Side-chain swaps in a nanobody designed against a Desulfobacterales DNA polymerase beta subunit

The target is the DNA polymerase beta subunit from Desulfobacterales, or possibly one domain of it: MNISQKNLATYRETARKKENAAKEQIQYRYKKAWKTAYNLSKILKEEFHVTETFVFGSLGYLRPELFHMHSDIDIAVRGLDHKKYYSAVARLMDCDFEVDLIMMDFASNKLRQRIEKEGILL

The starting binder is a 121-residue nanobody: EVQLVESGGGLVQPGGSLRLSCAASGSILSILVMAWYRQAPGKGRELVAGITNTGGTDYADSVKGRFTISRDNAKNTLYLQMNSLRPEDTAVYYCAFLILGPGADYPSDYWGQGTLVTVSS

This is the structural model for those sequences.
Amino acid sequence: MNISQKNLATYRETARKKENAAKEQIQYRYKKAWKTAYNLSKILKEEFHVTETFVFGSLGYLRPELFHMHSDIDIAVRGLDHKKYYSAVARLMDCDFEVDLIMMDFASNKLRQRIEKEGILL
Amino acid sequence: EVQLVESGGGLVQPGGSLRLSCAASGSILSILVMAWYRQAPGKGRELVAGITNTGGTDYADSVKGRFTISRDNAKNTLYLQMNSLRPEDTAVYYCAFLILGPGADYPSDYWGQGTLVTVSS
């Protein structure tokens, strides 16, 4: 093996190690996102008296590889008093993730139907 | 402790059908998501199909129209009906459930040991 082939083999091994480390970090963040989403649902139910909480979007699929380091937690709820929306958002901001909070009654019909059909009810 | 057991794998000719089952046992408060993954020799594990506790489904493009995921909530059992099987469907198939256990702070994923599906003439 000449020096060029030896260096290429070293690059390929290093790239494979970086790829594996990145996958492990995504898996860890995905699990942390689920823990966070579950806790946020409890807060919404206990403090804001929502009746249903859904997780949808990238966290709602069983494809952790699609949940990159900047992915949001997408949460939809029924039974949130719309006057309390910004208070609820503020209460949910104290975590490591960007959180989108959707009120089902104010969502478009297309989005509502998609969340009801494809979302995960907590 | 939760355990998942897959069954229904085997050898089948191209164009044939198989039905996989995955039953969960143990201490379970609720099952949020159920999914099938597969891993062919020398390849990474990939999602085949998933189903949520609201009934929503997602399928890999390579199996759409040929595979159907379904569940029986009373039995905590997941199914995969595989029709029009092709040699490229040959893989070990794993079930995975996202489960909230009694007293758990958050749900966790559990995996079965796998069942082999071989599609060959």

The site combines helical target residues, including Y30, W34, K35 and Y38, with two loops, L59 to R63 and G119 to L122. The binder's CDR2 hydrogen-bonds to the target backbone at K117, G119 and L121, its CDR1 rests on target L62 and I120, and its CDR3 covers target W34, K35 and Y38. Numbering runs sequentially along each chain and follows no antibody scheme.

All structures and effects here are computational predictions, and none has been measured. Each variant is built on and compared with the parent sequence, the best design up to that point.

The first variant carries T52S in CDR2, and predicted affinity falls. Threonine hydrogen-bonds to the backbone of target G119 and lies against target I120, whereas the serine variant cannot be placed reliably. Serine keeps the hydroxyl, so the missing methyl group is the likely cause.

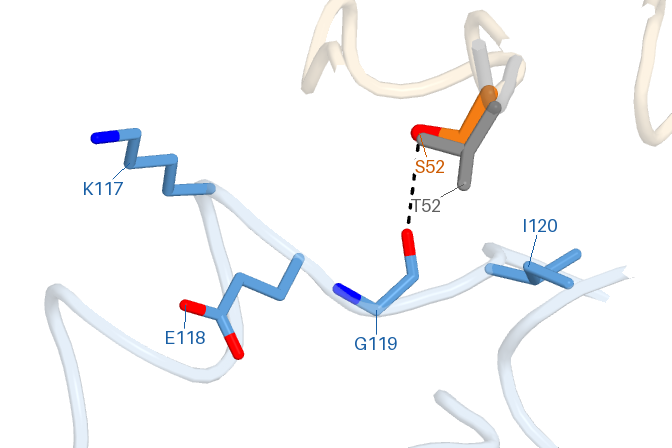
T52S beside target G119 and I120, with the old side chain in gray, the new one in orange and target residues in blue. Here and below, any dashes link polar atoms that lie close in one sampled model; the text goes by what most predictions agree on, which may be fewer bonds.

Combining T54G in CDR2 with L98Y and Y106Q in CDR3 weakens the modelled interaction. In the parent sequence, T54 bonds to the backbone of target G119, L98 meets target W34 and Y106 meets target K35. The variant has no dependable pose, and any of the three swaps could be responsible.

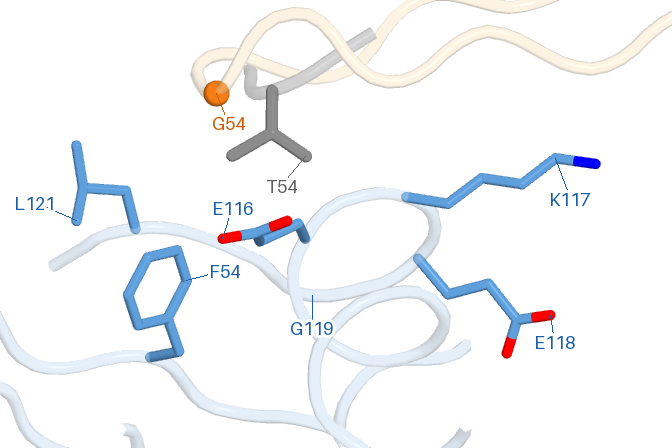
T54G with target F54, E116 to G119 and L121.

With N53G and Y106W, the nanobody is expected to be a much weaker binder. Glycine removes the side chain of a residue that hydrogen-bonds to the backbone of target L121, while tryptophan enlarges the ring beside target K35. Either might disturb the fit, but the resulting complex is too uncertain to say.

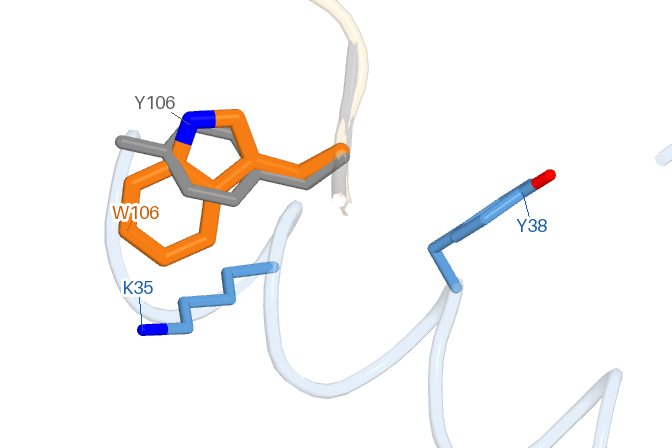
Y106W near target K35 and Y38, with the variant laid onto the parent's pose.

L32D, in CDR1, lowers predicted affinity sharply. The leucine only grazes target W34, I120, L121 and L122, yet no clear binding mode survives its replacement. A carboxylate is probably costly among such hydrophobic neighbours.

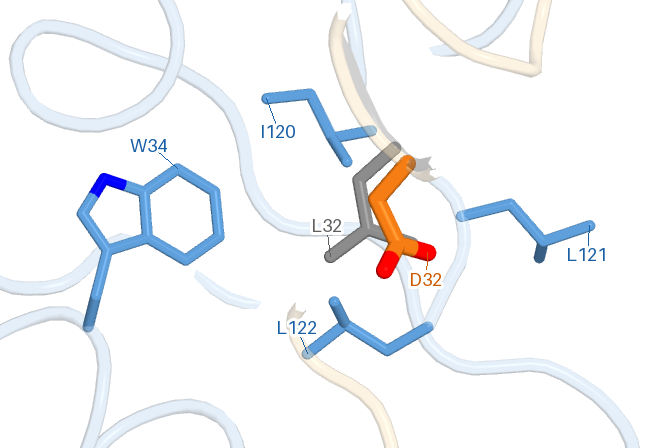
L32D among target W34, I120, L121 and L122.

At the adjacent position, V33R makes the modelled interaction much stronger. Arginine retains valine's contacts with target L62 and I120 and adds a hydrogen bond to target Y30. Its aliphatic stem appears to do valine's job while its tip reaches a polar partner. Binder Y37 also gains contact with target P64, and binder P107 with target W34. This variant becomes the parent sequence.

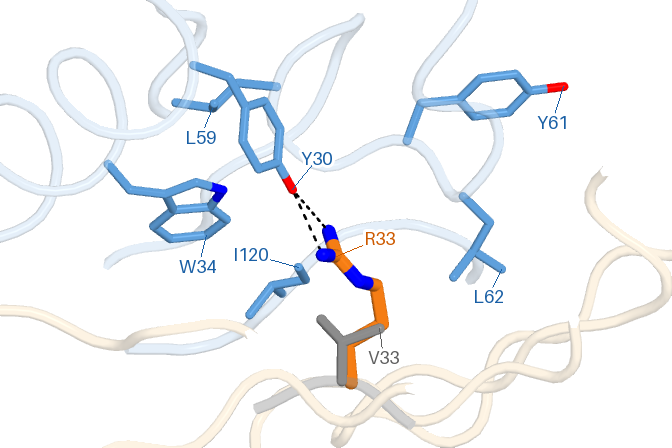
V33R with target Y30, L59, Y61, L62 and I120.

The next swap is L32I, and predicted affinity drops steeply. Leucine now sits against target I120, but the isoleucine variant finds no convincing position. Since the two are similar in size and hydrophobicity, shape seems to matter here.

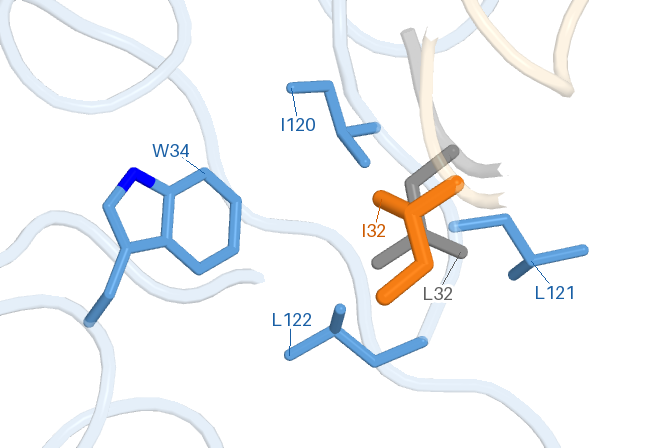
L32I beside target W34, I120, L121 and L122.

Pairing L32P with D105L in CDR3 gives a far weaker modelled interaction. Proline only brushes target Y38 and I120, giving up leucine's firmer contact with I120, and binder Y37 parts from target P64. Position 105 skims target Y38 both before and after, which makes proline the likelier cause without isolating it.

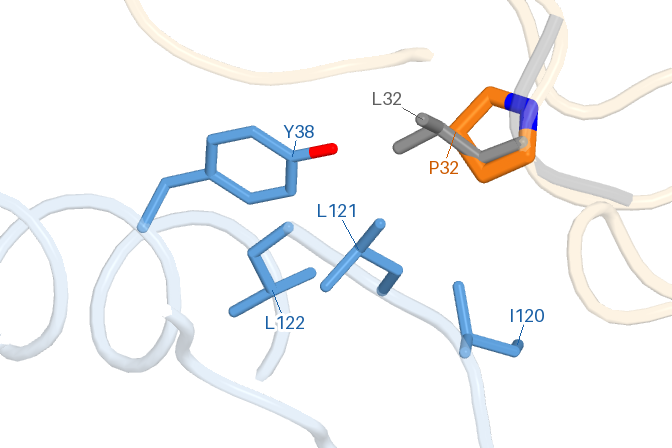
L32P with target Y38, I120, L121 and L122.

L98V is expected to make a much weaker binder. The CDR3 leucine leans on target W34, and with valine the complex is no longer predicted with confidence. The shorter side chain may fail to reach the indole ring.

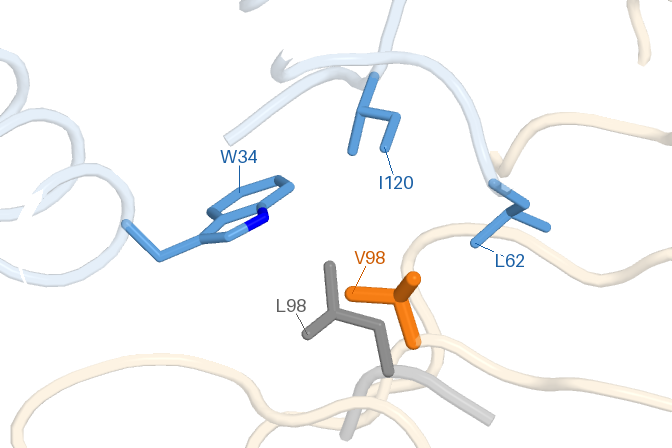
L98V near target W34, L62 and I120.

When N53D and L98Y are introduced together, predicted affinity falls a long way. The original residues engage target L121 and W34, respectively, and their replacements cannot be located reliably. Aspartate lacks asparagine's side-chain hydrogen-bond donor and tyrosine may be too bulky, but the effects cannot be separated.

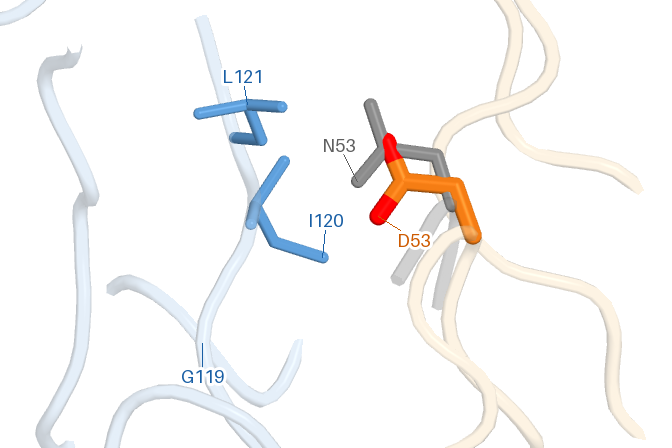
N53D beside target G119, I120 and L121.

G50Y in CDR2, with A104S and D105L in CDR3, greatly weakens the modelled interaction. In the parent sequence, G50 has only marginal contact with target L62, as do the other two with target Y38. A ring in place of glycine might crowd the interface, though without a trustworthy pose the contacts offer no explanation.

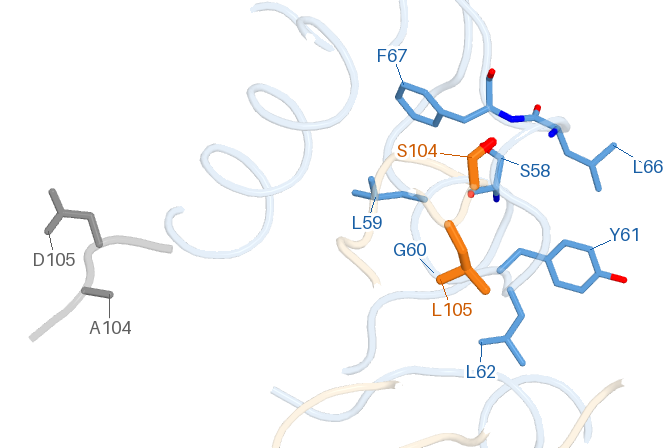
A104S and D105L, with the variant laid onto the parent's pose and target S58 to L62, L66 and F67 drawn.

For the variant carrying T52V and Y106K, predicted affinity rises. Valine gives up the hydrogen bond to target G119 but keeps contact with target L62 and I120 and adds E118. Taken with T52S, this suggests that a branched, nonpolar surface matters more here than a hydroxyl. The new lysine lies along target K31 and K35, and binder D105 gains a salt bridge to that K35. Neither swap can be credited alone, and both enter the parent sequence.

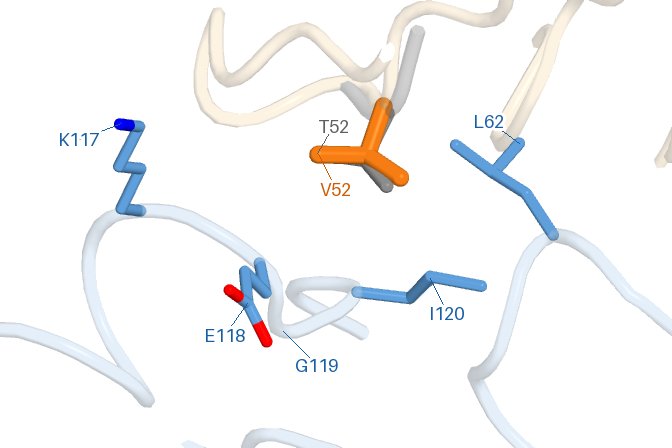
T52V with target L62, E118, G119 and I120.

The combination of L32K, A35V and P107E is expected to bind much more weakly. In CDR1, position 32 trades target I120 for L122, while position 35 still only grazes target L62. In CDR3, glutamate holds no steady contact where proline rested on target W34 and Y38. The binder shifts, and its Y37, L47 and V52 lose interactions with target L62, R63 and E118, respectively. Placing charges at two hydrophobic contacts is a plausible cause.

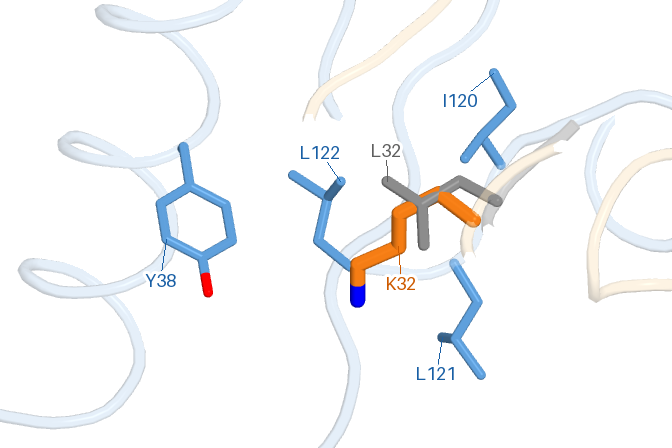
L32K near target Y38, I120, L121 and L122.

S30R in CDR1, together with I51S and Y59F in CDR2, strengthens the modelled interaction. Position 30, previously without a steady contact, now brushes target L121 and L122, and position 51 stays at the fringe of target L62. Binder F59 gains a hydrogen bond to target R63 through its own backbone. Elsewhere, binder R33 bonds to the backbone of target L59 and binder D109 settles against target Y30. The benefit may therefore come indirectly, from how the loops sit. All three swaps are carried forward.

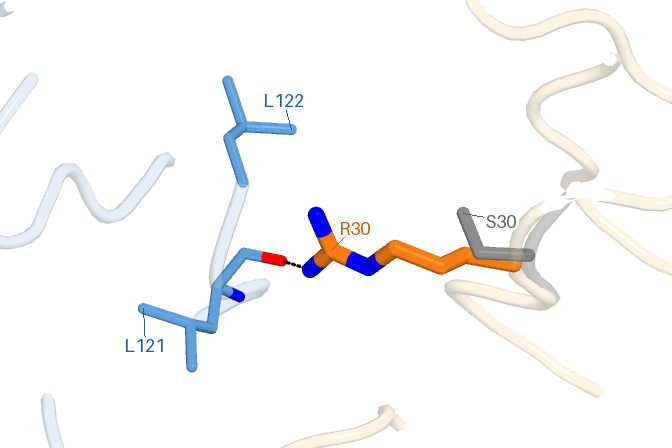
S30R beside target L121 and L122.

With L32F, S51L and L100Q, predicted affinity declines. Phenylalanine keeps target I120 and adds L122, position 51 remains peripheral, and the CDR3 glutamine keeps leucine's contact with target Y38 while adding a hydrogen bond. Binder T54 also reaches target L121, but binder R33 loses its bond to target L59. That loss may outweigh the gains, although the contacts do not clearly account for the result.

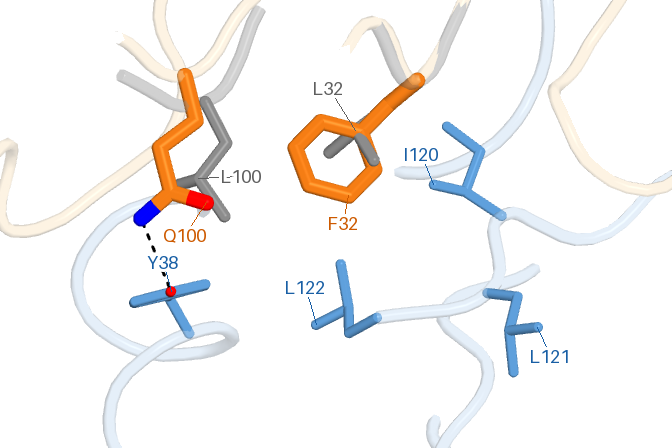
L32F and L100Q with target Y38, I120, L121 and L122.

R33S and T54Q together leave the modelled interaction far weaker. In the parent sequence, R33 bonds to target Y30 and the backbone of target L59 and Y61. Binder T54 touches target F54 and bonds to the target backbone at E116, K117 and G119. The variant has no reliable pose. Serine is probably too short for the first network, and glutamine may be too long for the second.

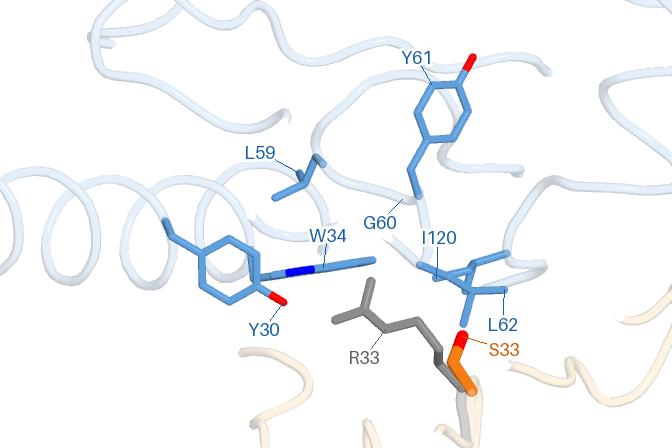
R33S near target Y30, L59, Y61, L62 and I120, with the variant laid onto the parent's pose.

N53F brings a large fall in predicted affinity. Asparagine lies against target L121 and bonds to its backbone, whereas phenylalanine finds no lasting partner. The binder moves, its R33 losing the bond to target L59 and its V52 leaving target L62 and I120. A small amide seems to help hold CDR2 in register.

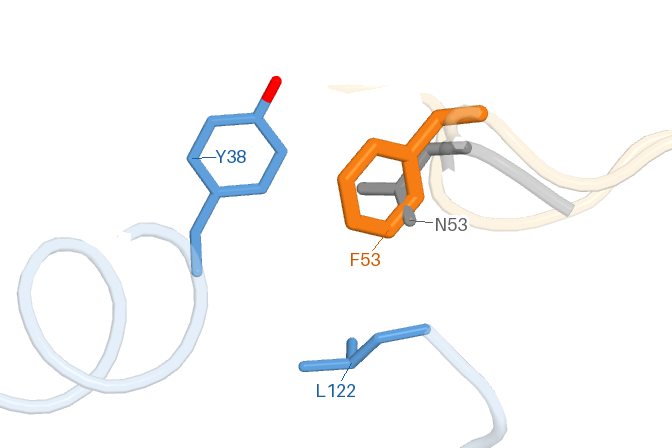
N53F with target Y38 and L122, the parent binder laid onto the variant's pose.

A variant with L32F, A35S and D109W is expected to be a far weaker binder. Phenylalanine spreads from target I120 onto L121 and L122, and serine loses alanine's faint contact with target L62. In CDR3, tryptophan preserves aspartate's hydrogen bond and packing with target Y30 and also reaches L62. Binder T54 gains target L121, but binder R33 loses its bonds to target Y30 and L59, and binder Y37 leaves target P64. The added bulk may displace the arginine.

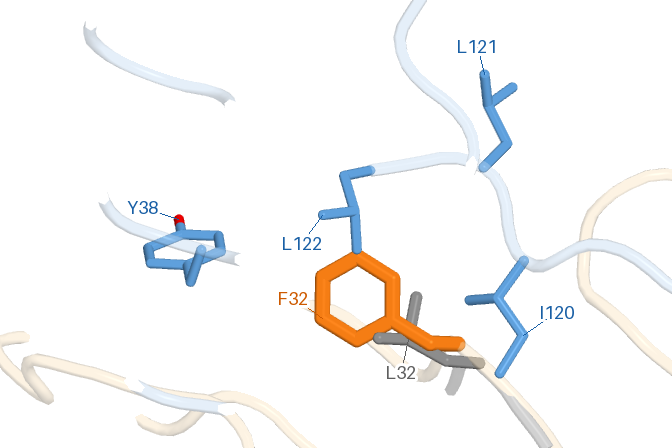
L32F beside target Y38, I120, L121 and L122.

The best design overall carries S30R, V33R, I51S, T52V, Y59F and Y106K. Its interface is confidently modelled, and its predicted affinity is far above that of the starting binder.

Its sequence is: EVQLVESGGGLVQPGGSLRLSCAASGSILRILRMAWYRQAPGKGRELVAGSVNTGGTDFADSVKGRFTISRDNAKNTLYLQMNSLRPEDTAVYYCAFLILGPGADKPSDYWGQGTLVTVSS

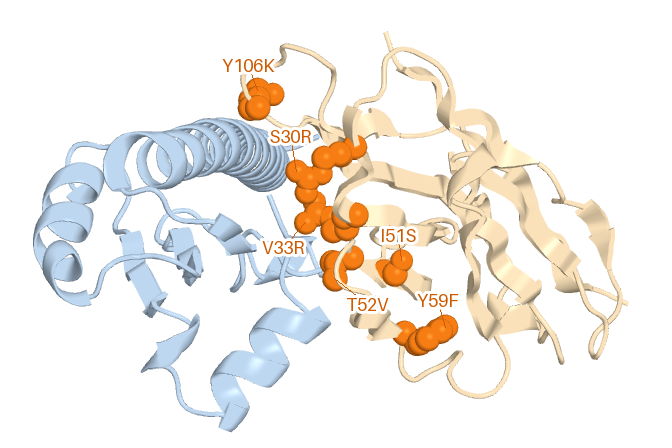
The whole final complex, with the target in pale blue, the binder in pale orange and side chains that differ from the start as orange spheres.

Against this target, the predictions most clearly favor arginine at binder position 33, where it can lie across target L62 and I120 while bonding to target Y30 and nearby backbone. Around it they favor hydrophobic side chains of particular shapes: binder L32 and V52 on target I120, and binder L98, L100 and P107 over target W34 and Y38. Small polar residues, N53 and T54 in the binder, suit the target backbone from E116 to L121. Binder D58 and D105 pair with target R63 and K35, binder D109 meets target Y30, and framework Y37 and L47 cover target L62 to P64. Binder V52 and K106 are supported only as a pair, and R30, S51 and F59 only as a group.

The predictions disfavor replacing binder L32, even with isoleucine, shortening L98 or putting a ring at position 53. On the less direct evidence of combined swaps, they also disfavor changing T54, a charge at 107 and bulk at 50 or 109. Extra contacts are no guarantee of higher predicted affinity, particularly when the hydrogen bonds of binder R33 are lost along the way.